Engineer: A loop methionine set in a run of hydrophobic residues is the most distinctive feature of this site on our target, a DUF4406 domain-containing protein from Leptotrichia.

The target sequence is MKIFISQPMRNKSHANIEQEREKIVSRLKEEYGEIEIIDSVFPMIPGKRNSSLRYLAKSLELMCNADIVVFAQGYEYARGCKIEYECAVKYGLAVKIL

The starting nanobody is QLQLVESGGGLVQAGGSLRLSCTASGSYLQMGWFRQGPGKEREFVASIYGIGDKTYYADSVKGRFTISRDNAKNTLYLQMNSLKSEDTAVYYCAALEDTDGGDYENHWGKGTRVTVSS

Backbone model:
């Protein structure tokens, strides 16, 4: 089972983000058993203009491989996460809200 | 404001080594190195993700360059070994800021020059 995680990171330390992600992954393993987390990390894009949109486009491309898209607490207040949510719902991907 | 300060560039003979450093004024989700050779467009070299320490390398540097990060010092490193004349470029530190959860922006340093002579 391939899972894409949409996680807001604004105003959080690296340590907090890592801790939250570890908790999310552990919870998903308990619920689904054997899972594969789609690596949402990718090479930085060299573009100087519209870089946020370019990163969103790459994120959406990765999301296409998911069996389920999981949205972490606070996603509804993050612009990128909200766009990922709309895409997931409107294109019929399975969605789980934490 | 985000500030990125590169250092460690210089002149080195082919086959030699250099270590670049980039000191950041803040904490970032992903940091990396890009380079721009004479008459060329800026190209990706390597990046490192702050969560889980995932790294990426351009094929042209894979096996020769190592990216690393010291989170306590907010410092990014690029260890460059087995340097070739093709590696001659201005090397730019870059940082990816997550301004609003999934709403990313690139920030660039001023660059440090690396010249590889034969």
């Amino acid at each position: 089972m391939k899972i894409f995680i949409s996680q807001p990171m604004r105003n959080k330390s690296h340590a907090n983000i890592e801790q939250e992600r570890e908790k999310i992954v552990s919870r998903l393993k308990e619920e689904y058993g054997e899972i594969e987390i789609i690596d949402s990390v990718f090479p930085m894009i060299p573009g100087k203009r519209n870089s946020s949109l370019r990163y969103l486009a790459k994120s959406l491309e990765l999301m296409c491989n998911a069996d389920i898209v999981v949205f972490a607490q606070g996603y509804e207040y993050a612009r990128g996460c909200k766009i990922e949510y709309e895409c997931a719902v409107k294109y019929g991907l399975a969605v789980k809200i934490l | 404001q985000l500030q990125l300060v590169e250092s460690g560039g210089g002149l080195v003979q082919a086959g030699g080594s250099l270590r670049l450093s980039c000191t950041a004024s803040g904490s970032y989700l992903q940091m990396g190195w890009f380079r721009q050779g004479p008459g060329k467009e800026r190209e990706f070299v390597a990046s490192i993700y702050g969560i889980g320490d995932k790294t990426y390398y351009a094929d042209s540097v894979k096996g020769r360059f190592t990216i690393s990060r010291d989170n306590a010092k907010n410092t990014l490193y690029l260890q460059m070994n087995s340097l070739k004349s093709e590696d001659t470029a201005v090397y730019y530190c870059a940082a990816l800021e997550d301004t609003d959860g999934g709403d990313y922006e690139n920030h660039w340093g001023k660059g440090t020059r690396v010249t590889v002579s034969s």

Analyst: Every structure and effect on binding here is computed rather than measured. Numbering runs sequentially along each chain. The starting nanobody, our current lead, has no reliable placement on the target.

Engineer: Should the candidate with Y28->L, A95->V, D98->R and Y104->H be considered a gain-of-binding variant?

Analyst: No, it is predicted to lose binding. Position 28 lies in the nanobody's first binding loop, CDR1, and the others in its third, CDR3. Neither design docks convincingly, so contacts cannot explain the loss.

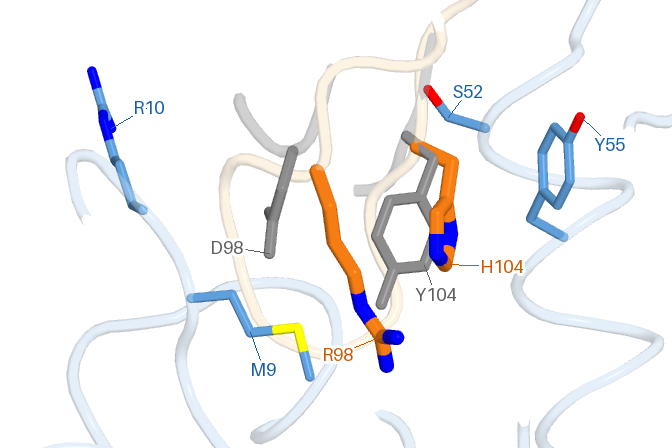
D98->R and Y104->H with target M9, R10, S52 and Y55, showing old side chains in gray, new ones in orange and target residues in blue. Dashes in these pictures mark polar contacts in a single prediction; the text follows the consensus of the predictions, so the two can differ.

Engineer: I'm tempted to drop K54->R with D98->I. Would that mean missing a better binder?

Analyst: No, predicted binding is about the same. CDR2 keeps its positive charge and CDR3 trades an acid for a hydrophobic side chain, but the nanobody still finds no settled position.

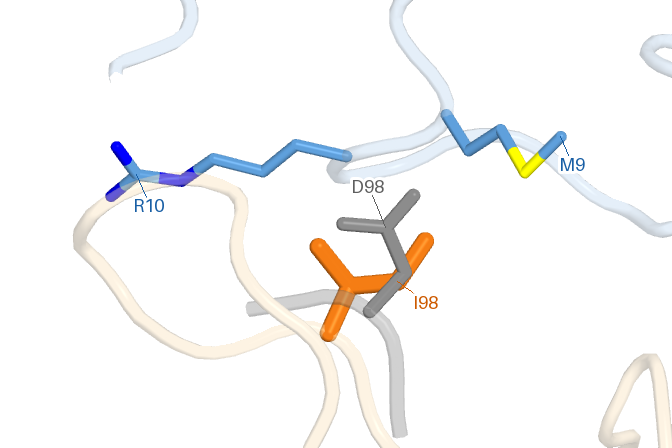
D98->I with target M9 and R10.

Engineer: How do G50->L and D100->E affect recognition of the target?

Analyst: Modelled recognition looks essentially the same, although contacts do appear. Binder L50 in CDR2 rests against target H14, and binder E100 in CDR3 lies against target R79, their backbones hydrogen-bonded. The starting design remains the current lead.

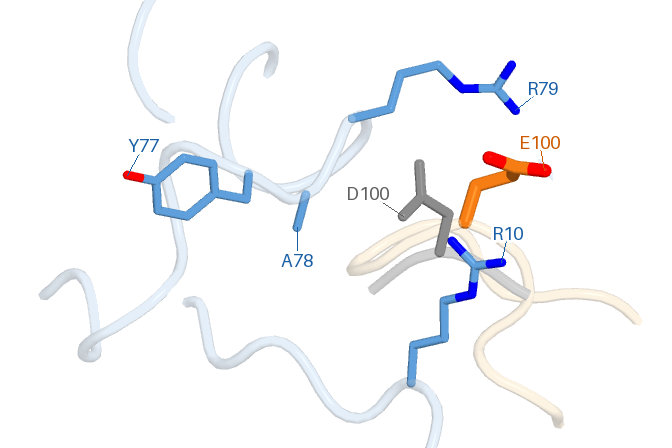
D100->E with target R10, Y77, A78 and R79.

Engineer: Does Y49->M count as a gain of binding?

Analyst: No, the prediction is neutral. A flexible chain replaces an aromatic ring in CDR2, with no trustworthy interface to interpret before or after. The tyrosine stays.

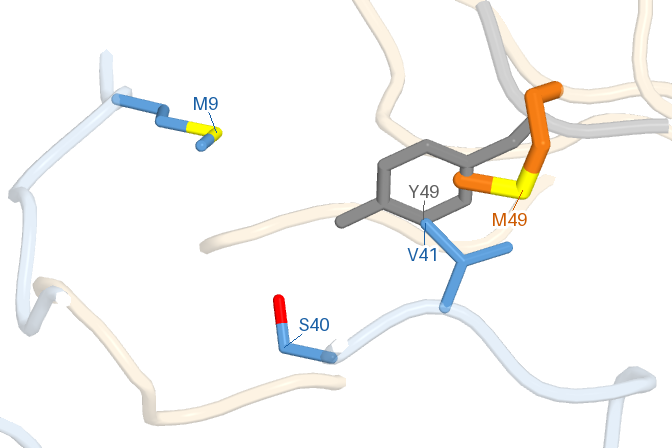
Y49->M with target M9, S40 and V41.

Engineer: Would I miss a better binder by dropping the candidate with G50->L, L96->M, G101->L and Y104->K?

Analyst: Yes, keep it; it is predicted to bind better and becomes the current lead. A defined interface emerges, with binder L50 against target H14. In CDR3, M96 and K104 lean on the target's helical Y55, and K104 pairs its backbone with that of target S52. Binder L101 does likewise with target R79 and also packs against it. Replacing glycines with leucines may steady the loops while adding nonpolar surface, but no single change can take the credit.

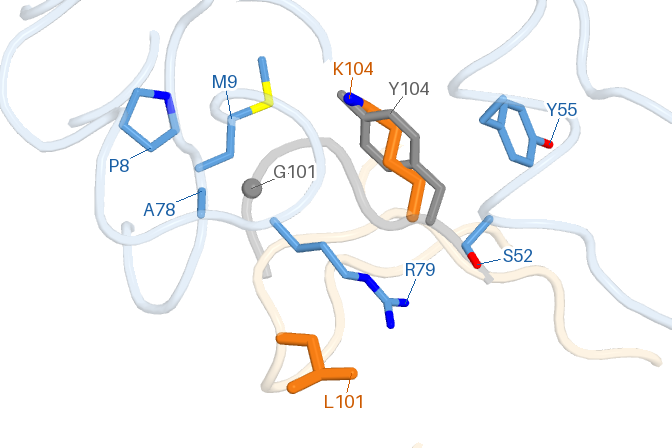
Y104->K and G101->L with target M9, S52, Y55 and R79.

Engineer: Can you help me understand what Q30->L with S47->V does to recognition?

Analyst: Predicted recognition suffers badly. In the current lead, Q30 in CDR1 and S47 just before CDR2 both touch target M44, the loop methionine, and Q30 hydrogen-bonds to the backbone of target F42. With the changes, the docking becomes unreliable. Leucine cannot make that bond and valine may crowd the methionine, so either could be responsible.

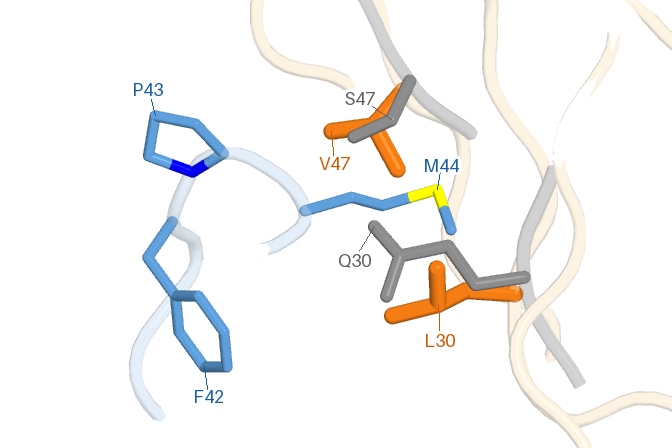
Q30->L and S47->V with target F42, P43 and M44.

Engineer: Is S47->F with E105->T a gain-of-binding variant?

Analyst: No, it shows a large predicted loss, and no dependable pose survives. Binder E105 only grazes target S51 and S52, whereas binder S47 sits against target M44. I suspect the phenylalanine lacks room, which fits the valine candidate too, though neither isolates position 47.

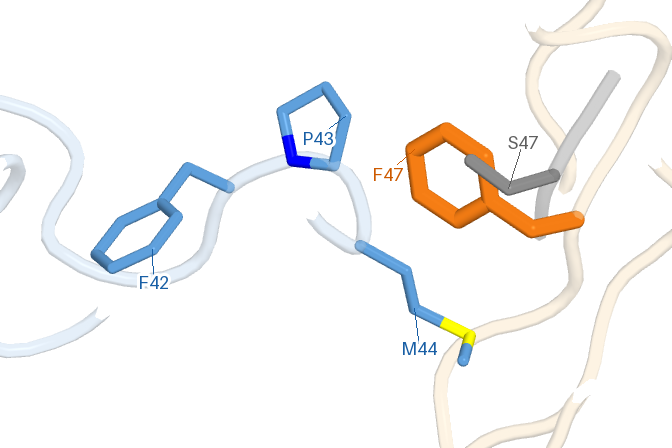
S47->F with target F42, P43 and M44.

Engineer: Suppose I drop the candidate with Y49->M, Y56->Q, M96->W and D103->L. Am I missing a better binder?

Analyst: No, drop it; predicted binding falls sharply. In the current lead, Y49 touches target V41, while Y56, just past CDR2, covers target V41, F42 and P43 and hydrogen-bonds to that loop's backbone. Binder M96 meets target Y55, and binder D103 forms a salt bridge with target R79 and a hydrogen bond to the backbone of target G80. The candidate has no clear placement, perhaps because so many supports change together.

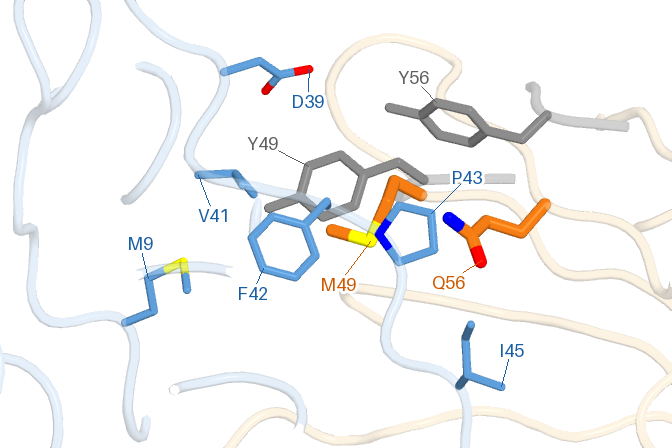
Y56->Q and Y49->M with target V41, F42 and P43.

Engineer: What happens to recognition with M31->I and I51->P?

Analyst: It improves in the prediction, making this the current lead. Binder residue 31 in CDR1 only brushes target M44 either way. In CDR2, proline keeps isoleucine's contact with H14 and I17 on a target helix but gives up target E18. Binder A94 also loses touch with target M44. These contacts don't explain the gain, though proline might stiffen the loop in a useful shape.

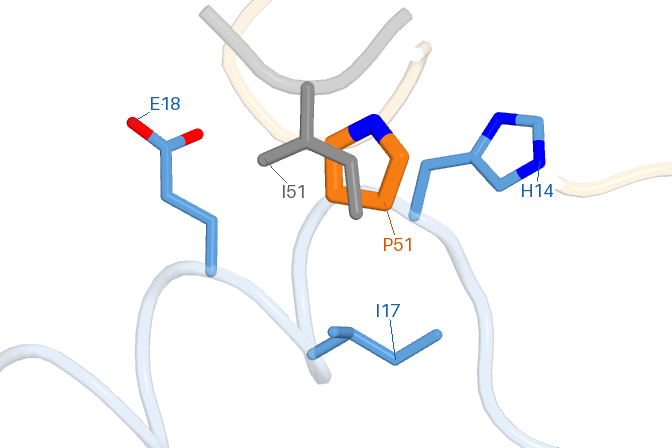
I51->P with target H14, I17 and E18.

Engineer: Should L50->T be considered a gain of binding?

Analyst: No, it is expected to lose binding, so leucine stays. Both side chains lie against target H14, and threonine even adds a hydrogen bond to it. Covering the histidine ring with a larger nonpolar group seems to be worth more than a bond that water can also supply.

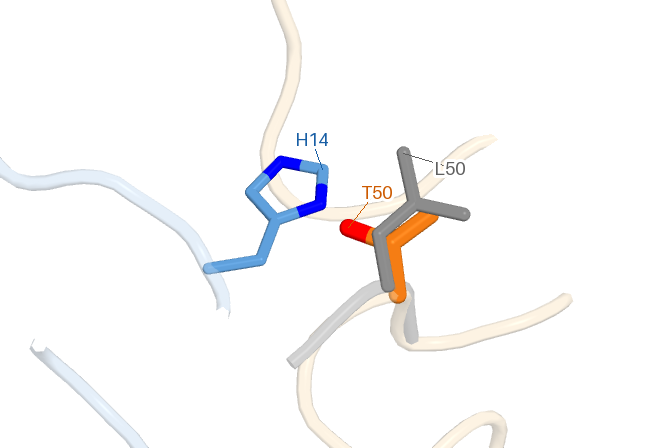
L50->T with target H14.

Engineer: I'm inclined to leave I31->Y off the panel. Would that cost us a better binder?

Analyst: No, leave it off; computed binding declines. Tyrosine, like isoleucine, scarcely reaches target M44, so the contacts offer no explanation. The ring may fit less well within the nanobody itself.

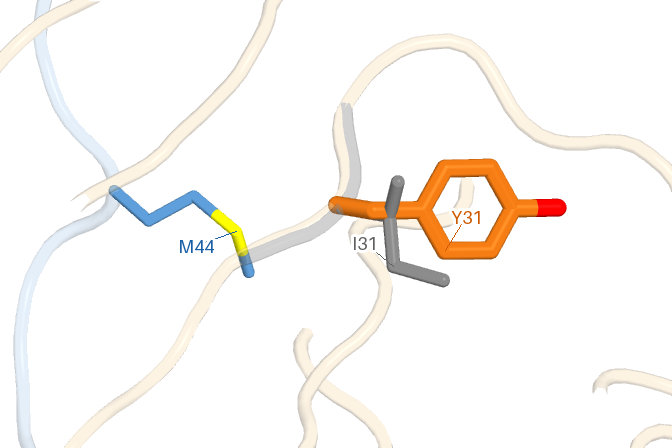
I31->Y with target M44.

Engineer: How well does the nanobody recognise the target with P51->I and D53->G?

Analyst: Predicted recognition suffers, and the current lead stands. Binder residue 51 shifts from target H14 and I17 to target I17 and R21, while binder residue 53 has no lasting contact in either form. Binder D98 gains a hydrogen bond to the backbone of target M9, but removing a proline and adding a glycine may loosen CDR2 enough to outweigh it.

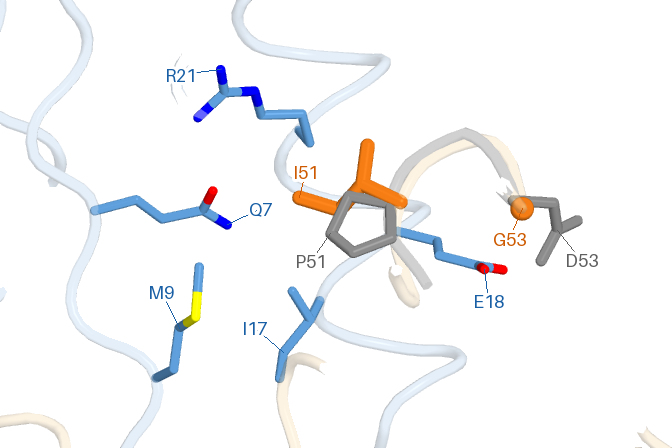
P51->I and D53->G with target I17, E18 and R21, the old binder laid onto the new pose.

Engineer: Does P51->I paired with K104->Y gain binding?

Analyst: No, it is modelled to lose binding, so neither is kept. Isoleucine adds contact with target E18. Tyrosine retains the packing against target Y55 and the backbone pairing with target S52, but lacks lysine's further hydrogen bond to that serine. Elsewhere in CDR3, D98 stops touching target M9, D100 loses its backbone bond to target R10, and D103 no longer packs against target R79. The loop may be displaced, though losing the proline could also contribute.

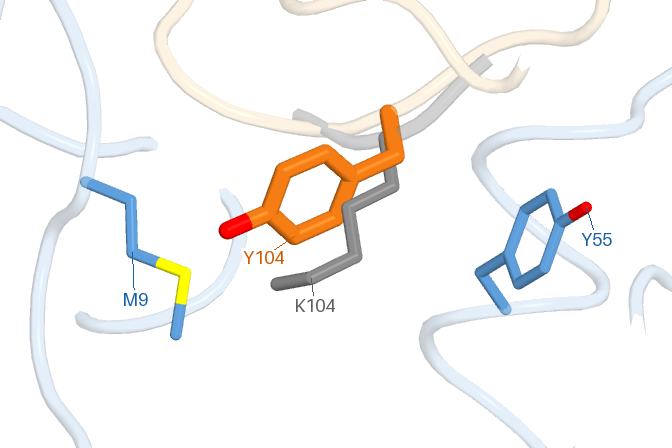
K104->Y with target M9 and Y55.

Engineer: If I drop D98->I on its own, do I miss a better binder?

Analyst: Yes, keep it; predicted binding improves, and it becomes the current lead. Isoleucine gives up aspartate's hydrogen bond to the backbone of target R10 but still nestles against target M9 and R10, and binder L29 now reaches target I17. A hydrophobic side chain plausibly suits the methionine and the arginine's nonpolar stem. Alongside K54->R in the starting design this change looks neutral, perhaps because there is no settled interface to build on.

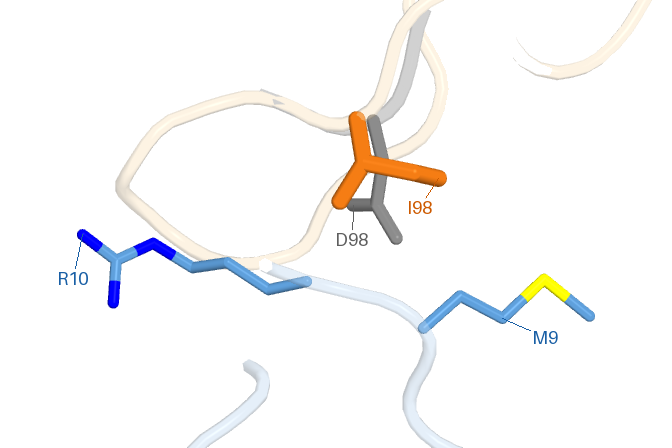
D98->I with target M9 and R10.

Engineer: What is the effect of Y49->S on recognition?

Analyst: Modelled recognition suffers greatly, so tyrosine stays. Its ring lies against target V41, which serine hardly reaches. Binder P51 also loses target I17, and binder L101 stops packing against target R79, suggesting that the ring helps seat the wider interface. The earlier neutral result for methionine comes from an undocked design and says little about this role.

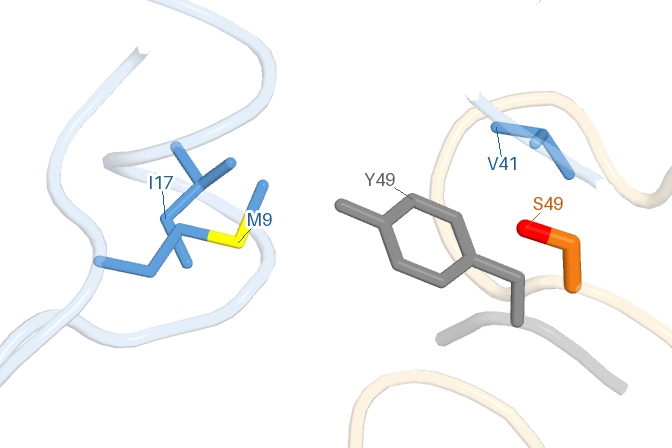
Y49->S with target M9, I17 and V41.

Engineer: Should T99->N with D100->E be considered a gain-of-binding variant?

Analyst: Yes, it is predicted to gain binding, and both changes carry forward. Where binder T99 only skims target R10, N99 makes a backbone hydrogen bond to it. Binder E100 keeps the backbone bond to that arginine but loses aspartate's salt bridge. CDR3 may now hold its backbone better around the arginine, though the two effects cannot be separated.

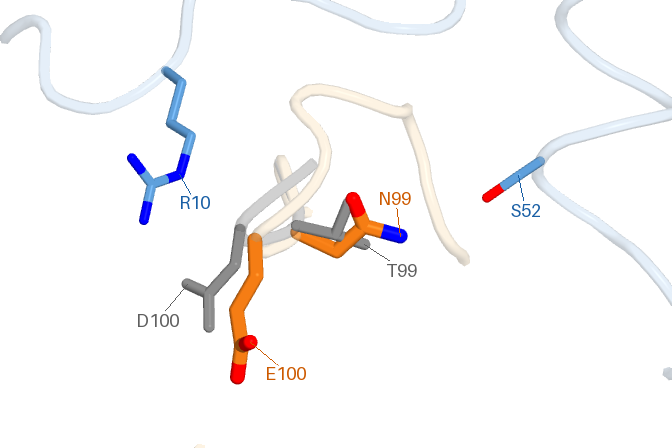
T99->N and D100->E with target R10 and S52.

Engineer: Which design is best overall?

Analyst: That last candidate, with a confidently modelled interface and far better predicted binding than the start. It carries M31->I, G50->L, I51->P, L96->M, D98->I, T99->N, D100->E, G101->L and Y104->K.

Its sequence is QLQLVESGGGLVQAGGSLRLSCTASGSYLQIGWFRQGPGKEREFVASIYLPGDKTYYADSVKGRFTISRDNAKNTLYLQMNSLKSEDTAVYYCAAMEINELGDKENHWGKGTRVTVSS

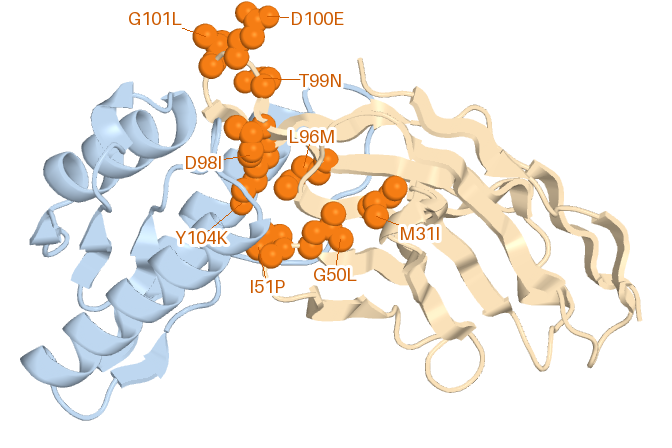
The whole final complex, with the target pale blue, the binder pale orange and side chains that differ from the start as orange spheres.

Engineer: What does this target want from a binder?

Analyst: The predictions favor nonpolar packing supported by hydrogen bonds involving the backbone. The target's loop from V41 to P46 takes aromatic rings at binder positions 34, 44, 49 and 56, with a hydrogen-bonding glutamine at 30 and a small serine at 47 beside target M44. The target's H14 and I17 helix suits binder L29, L50 and P51.

In CDR3, they favor a hydrophobic residue at 98 against target M9 and R10, and backbone bonds from N99 and E100 to that arginine. Binder L101 and the acidic D103 hold target R79, while binder M96, K104 and N106 gather around target Y55.

Single changes give the clearest evidence, for tyrosine at binder position 49, leucine at 50 and isoleucine at 98. They argue against small polar residues at 49 or 50 and tyrosine at 31. Less certainly, grouped changes warn against enlarging binder residue 47 or replacing Q30, P51, Y56 or D103.